The target is a helix-turn-helix transcriptional regulator from Arthrobacter, possibly one domain of the protein. Its site combines a helical surface with an N-terminal loop, and the binder is a 126-residue nanobody. All structures and binding effects described here were computed, not measured.

Target sequence: MNENETPQKPAAVKVLTRSEVASILGIAPKTLANWHSTGIGPPAMRLHGLVRYDEADFIAWYKACKAAS

Starting nanobody: DVQLVESGGGLVQAGGSLRVSCAASGRISSIKYIGWFRQAPGKEREFVAAIRWSSGSTYYADSVKGRFTISRDSAKNTVYLQMNSLKPEDTAVYYCAAAELGSPLALHYYELFDYWGQGTQVTVSS

Predicted starting complex, target first:
């Protein structure tokens, strides 16, 4: 805890890996990859050819899925 | 669909103890975790403790380990949080919450919990 810090920098954008998102959802990473390739599932981005998930976007996606069910 | 009702909050002196309860009703079969979050004024809800309903496995935030104990009574569908060695920093509204997601990683994301109780105030005076 940094009690003496000057005004804090903006929070770093948190990104999740495919494995992390799959673990949170309780599914295989291959299932999540298939969702991505078919245009469904959490919004994803490519960073240097790797698939990543913005944490806030992933949470919003999950909430939207629950509301629709 | 699932209802959670907290009870047992109140005012207690620093160093004291308090137990809060959460009675769950409705479609409990879909629930993987029941646990507790807390929210102090001006702060975001933070994870306190949870129990995995199928196994009884328990999970705690580092700030409460060794002081708080979560338990359940499966026959009553009730979860308890025993809070010992209370500090003024523990002052918060304590919320019972339930999650359908079964991953322990989800416990750190209050937004991923599906059902919430009304909250019960715990105030620890110095």
């Amino acid at each position: 805890m940094n009690e003496n810090e000057t005004p804090q920098k903006p929070a770093a954008v948190k990104v999740l890996t495919r494995s992390e998102v799959a673990s949170i959802l309780g599914i295989a990473p291959k299932t999540l990859a298939n969702w991505h390739s078919t245009g469904i599932g959490p919004p994803a981005m490519r960073l240097h050819g790797l698939v990543r998930y913005d944490e806030a976007d992933f949470i919003a996606w999950y909430k939207a899925c629950k509301a629709a069910s | 669909d699932v209802q959670l009702v907290e009870s047992g909050g109140g005012l207690v002196q620093a160093g004291g103890s308090l137990r809060v309860s959460c009675a769950a009703s409705g479609r409990i079969s879909s629930i993987k975790y029941i646990g507790w979050f807390r929210q102090a004024p001006g702060k975001e809800r933070e994870f306190v403790a949870a129990i995995r309903w199928s196994s009884g496995s328990t999970y705690y935030a580092d700030s409460v380990k060794g002081r708080f104990t979560i338990s359940r009574d499966s026959a009553k569908n009730t979860v308890y949080l025993q809070m010992n060695s209370l500090k003024p920093e523990d002052t918060a509204v304590y919320y019972c919450a339930a999650a359908e997601l079964g991953s322990p990683l989800a416990l750190h994301y209050y937004e991923l919990f599906d059902y919430w109780g009304q909250g019960t105030q715990v105030t620890v005076s110095s």

Residues are numbered sequentially along each chain, not by an antibody scheme. Initially, the binder's CDR3 residues L101, L105 and L112 lay against target I24, L25 and Y62, while E100 and D114 formed salt bridges with target K66. Replacements always refer to the binder, and each variant was built from and compared with the best design so far.

The combination of E100W, L101K and D114L came out behind in the prediction and was not kept. No binding mode could be modelled reliably. It removed both acidic partners of target K66 and put a charge where leucine had met target L25 and Y62, either of which could explain the loss.

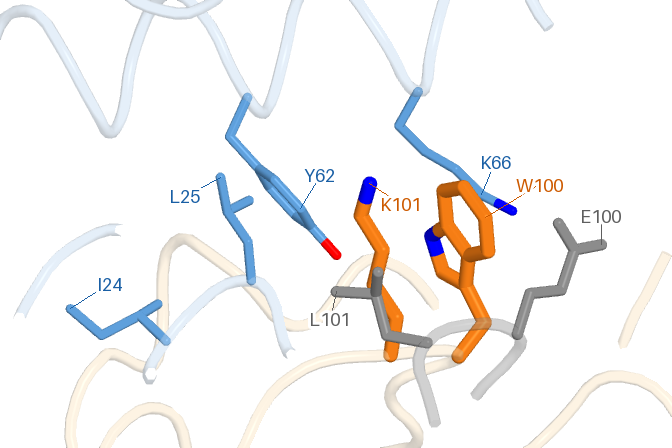
L101K and E100W near target I24, L25, Y62 and K66, with old side chains gray, new ones orange and target residues blue. In every panel, a dashed line is a polar contact in that particular model; the text goes by what most predictions agree on, which may be fewer bonds.

With L107F, H108L and Y109I, predicted affinity was higher, and all three were carried forward. L108 rested against target P7 and K9, where histidine had made no lasting contact, and F107 grazed P7. I109 stayed against target E55 and I59 without the tyrosine's hydrogen bond to E55. Added nonpolar contact with the loop may have outweighed that loss.

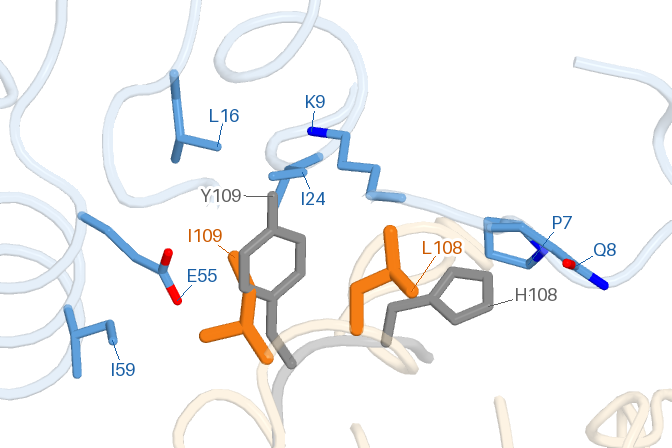
Y109I and H108L, with the old binder laid onto the new pose, near target P7, K9, E55 and I59.

S57D with F107M was predicted to weaken binding and was dropped. In CDR2, S57 had hydrogen-bonded to target N4, whereas aspartate made no stable contact. M107 also lost the slight contact with target P7, so the cost could not be assigned to one position.

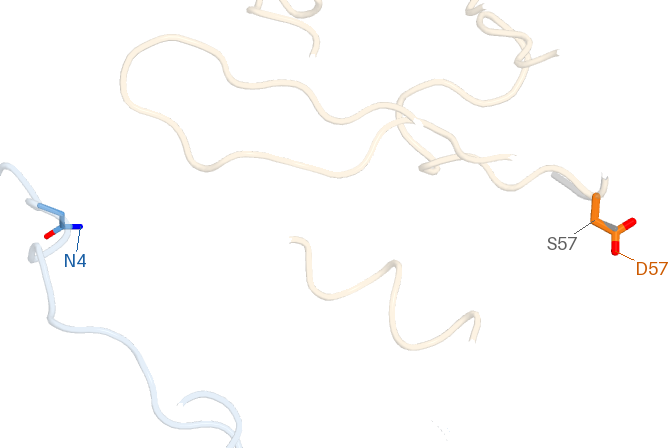
S57D beside target N4.

Y59M with L105N was expected to reduce affinity sharply and was set aside. The variant had no dependable placement on the target. Y59 had contacted target N4 and hydrogen-bonded to the backbone of E3, while L105 had covered target I24, a nonpolar surface probably ill suited to an amide.

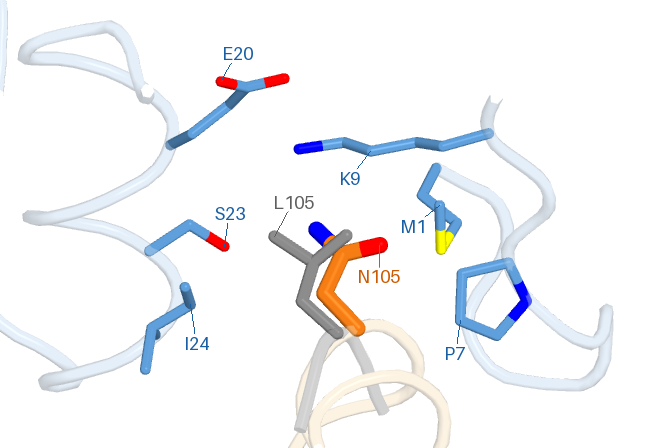
L105N, laid onto the earlier design's pose, near target P7, E20, S23 and I24.

For K32H, R52S and Y110W, the predicted effect was positive, and the set was retained. None of these positions, in CDR1, CDR2 and CDR3 respectively, held a steady target contact before or after. Elsewhere, binder T58 gained a backbone hydrogen bond with target N4, and Y60 settled against target E3. The benefit may therefore have been indirect.

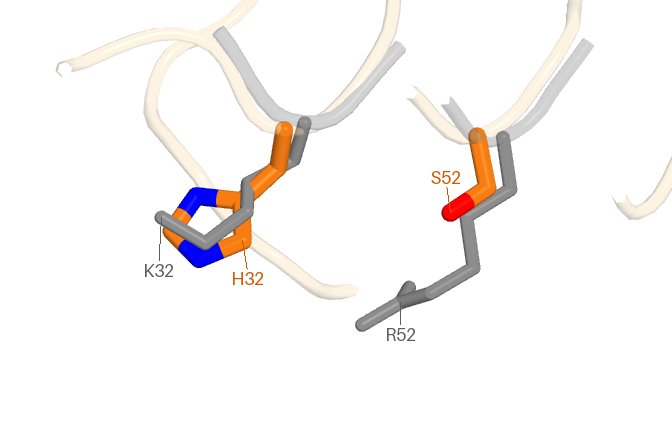
K32H and R52S, with no target residue close enough to be drawn.

Y59N with L101F came out far behind in the prediction and was discarded. Its binding mode was uncertain. Asparagine offered less surface than the tyrosine that had lain against target N4, and phenylalanine may have fitted poorly in the leucine's place beside target L25 and Y62.

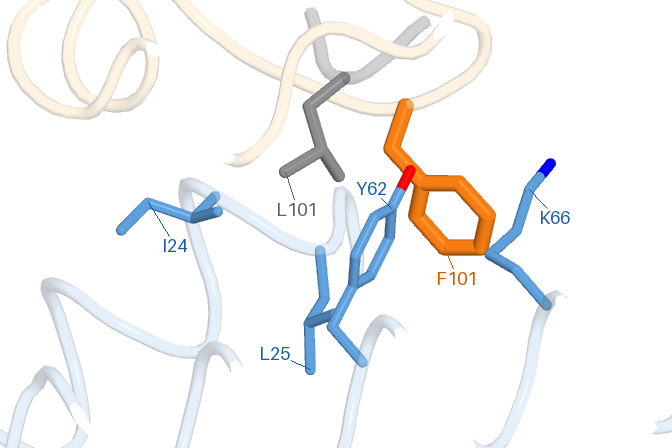
L101F near target I24, L25, Y62 and K66.

S55G and A106V together were predicted to strengthen binding, giving a new best design so far. G55 only brushed target N2, as serine had. V106 made a light new contact with target I24, and binder L112 gained contact with target I59. These changes suggested a snugger nonpolar fit, although neither replacement was tested alone.

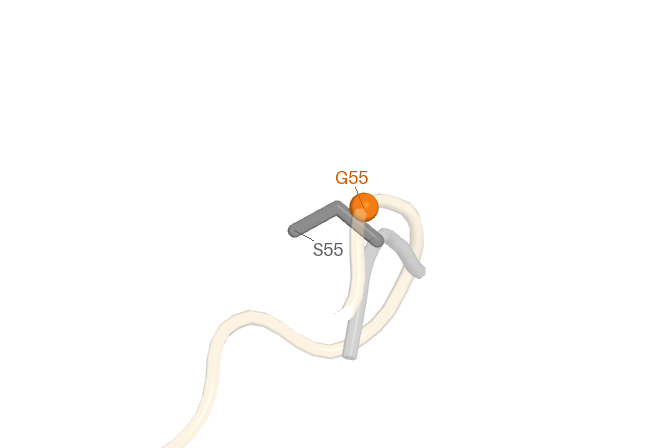
S55G, with no target residue close enough to be drawn.

After S103K and F107Y, predicted affinity was much lower, and neither was kept. The complex could not be modelled with confidence. S103 had hydrogen-bonded to target S23 and lain against I24, a close fit that a long, charged lysine might disrupt. F107 had only skimmed target T6 and P7.

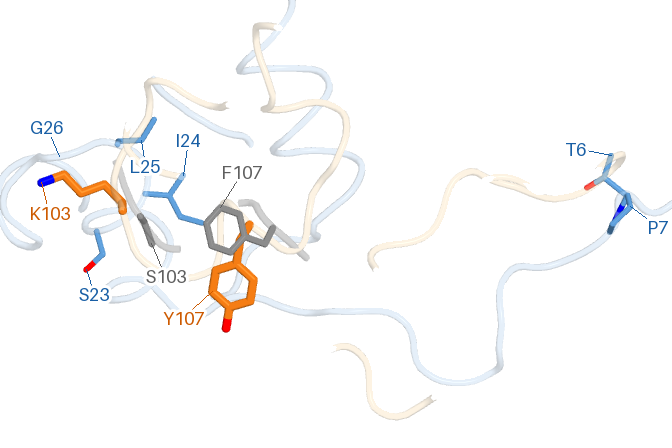
S103K and F107Y near target T6, P7, S23 and I24.

The predicted effect of Y59H with L108I was negative, so the pair was dropped. H59 hydrogen-bonded to the backbone of target E3 but no longer lay against N4. I108 reached only target K9, whereas leucine had spanned P7, Q8 and K9. The hydrogen bonds from binder S57 and T58 to target N2 and N4 also vanished, suggesting a looser hold on the loop.

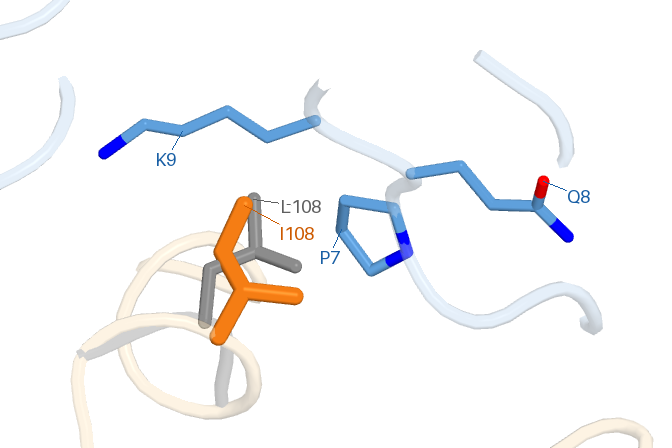
L108I beside target P7, Q8 and K9.

L108K with L112M was expected to reduce affinity and was not adopted. M112 preserved the leucine's contacts with target F58, I59 and Y62, but K108 lost its hold on P7, Q8 and K9. The S57 and T58 hydrogen bonds again disappeared. This pointed to position 108, where lysine may have been repelled by target K9.

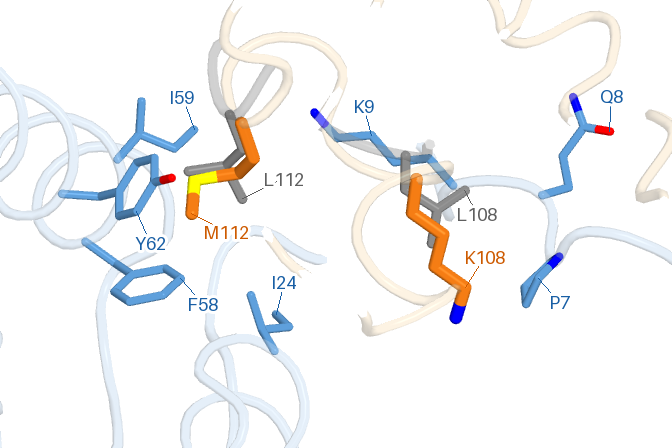
L112M and L108K near target P7, Q8, K9, F58, I59 and Y62.

L101F, L108F and L112E were together predicted to weaken binding greatly and were discarded. No reliable arrangement of the complex emerged. Three interface leucines had changed at once, two to bulkier rings and one to an acid. Glutamate seemed a particularly poor match for the hydrophobic patch of target F58, I59 and Y62.

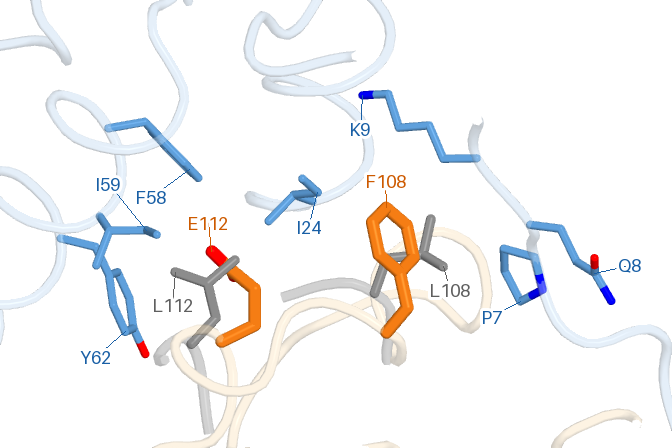
L112E and L108F, laid onto the earlier design's pose, near target P7, K9, F58, I59 and Y62.

G55K with S103T came out well behind in the prediction and was left out. T103 still touched target I24 but lost the hydrogen bond to S23, perhaps because its branching misdirected the hydroxyl. K55 gave up the faint contact with target N2, and the S57 and T58 hydrogen bonds were lost as well.

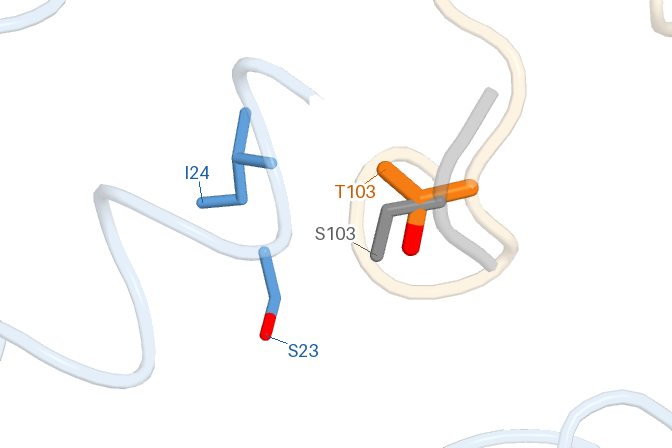
S103T beside target S23 and I24.

For G56R, E111G and D114I, the predicted effect was strongly negative, and none was kept. I114 lay against target Y62 and K66 but could not reproduce the aspartate's hydrogen bond and salt bridge. G111 only grazed target I59 and K63, and R56 lost the light contact with N2. The binder shifted, and S57 and T58 lost their hydrogen bonds to the loop.

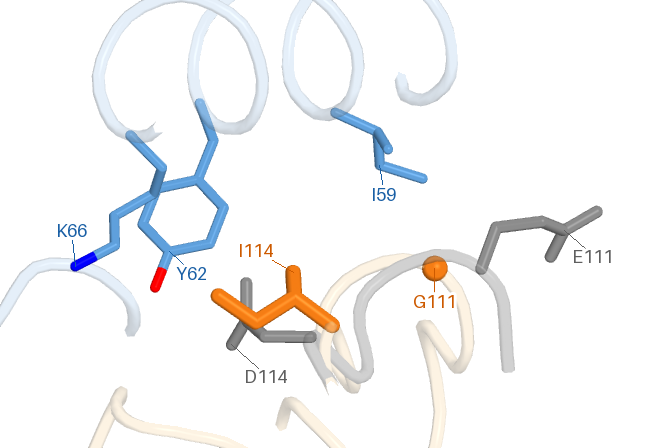
D114I and E111G, with the old binder laid onto the new pose, near target I59, Y62 and K66.

The variant carrying L105E, E111K and L112Y had far lower predicted affinity and was set aside. Its position on the target remained unresolved. L105 had touched target P7, E20 and I24, so glutamate there risked repulsion from E20. K111 reversed a charge beside target I59, and Y112 may have crowded F58, I59 and Y62.

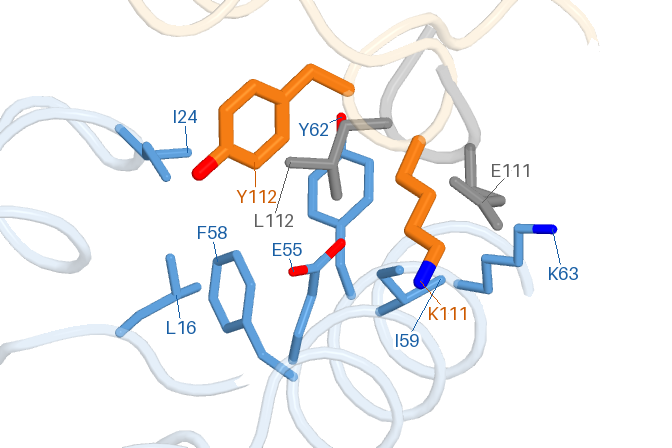
L112Y and E111K, laid onto the earlier design's pose, near target F58, I59, Y62 and K63.

G56Q with S103D was expected to enhance affinity, and both were carried forward. Q56 formed a backbone-to-backbone hydrogen bond with target N2, which glycine had only brushed. D103 kept the hydrogen bond to target S23 and the contact with I24 while fitting more closely against S23. Either change could have supplied the gain.

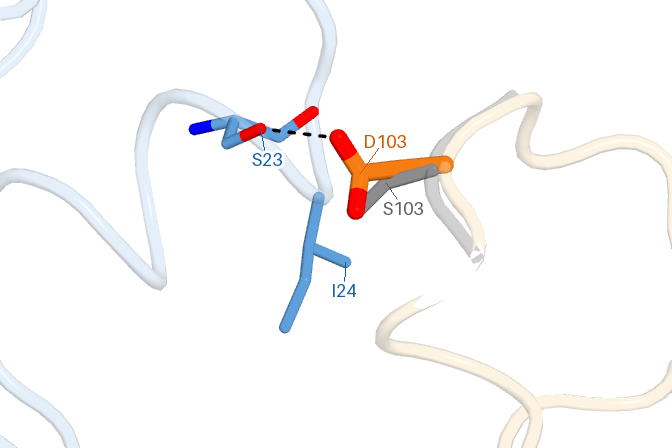
S103D beside target S23 and I24.

Q56G, D103N and L105T came out far behind in the prediction and were not kept. G56 lost the bond to target N2. N103 hydrogen-bonded to the backbone of target S23 but left I24. The shorter T105 only skimmed S23 and I24, giving up P7 and E20, and binder I109 lost contact with target L16. Thinner coverage of I24 probably contributed.

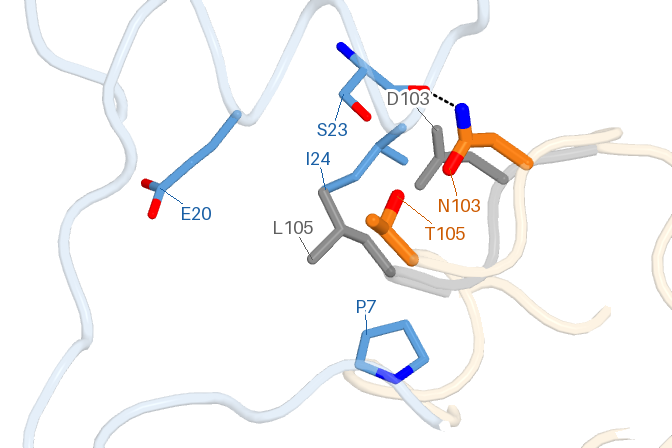
D103N and L105T near target P7, E20, S23 and I24.

The best design overall was the one that added G56Q and S103D, and it also carried K32H, R52S, S55G, A106V, L107F, H108L, Y109I and Y110W. Its predicted affinity was much higher than that of the starting nanobody, although its interface was modelled with only moderate confidence.

Final nanobody: DVQLVESGGGLVQAGGSLRVSCAASGRISSIHYIGWFRQAPGKEREFVAAISWSGQSTYYADSVKGRFTISRDSAKNTVYLQMNSLKPEDTAVYYCAAAELGDPLVFLIWELFDYWGQGTQVTVSS

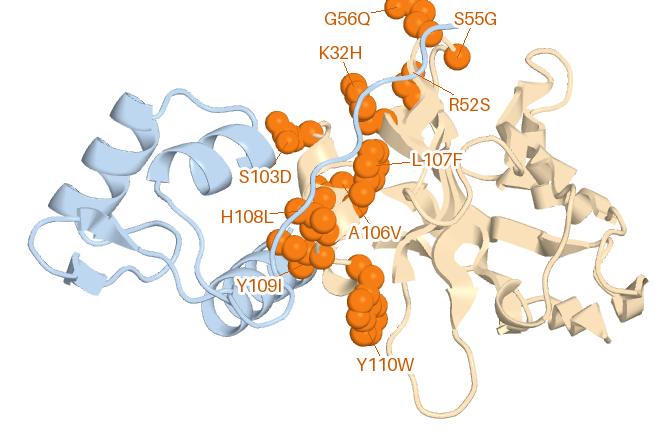
The whole final complex, with the target pale blue, the binder pale orange and side chains that differ from the start as orange spheres.

Because replacements were always combined, the preferences at single positions remain inferences. The predictions favored an aliphatic CDR3 core: L101 against target L25 and Y62, L105 against P7, E20 and I24, L108 against P7 and Q8, I109 against L16, E55 and I59, and L112 against F58, I59 and Y62. Around it, they favored acids at binder positions 100 and 114 to pair with target K66, and serine or aspartate at 103 to bond with S23 while touching I24. In CDR2, they favored Q56, S57 and T58 hydrogen-bonding to target N2 and N4, with Y59 lying against N4. They disfavored variants that put charged, polar or aromatic side chains in place of the core leucines, removed the acids facing K66, replaced Y59 or broke the hydrogen bonds to the N-terminal loop.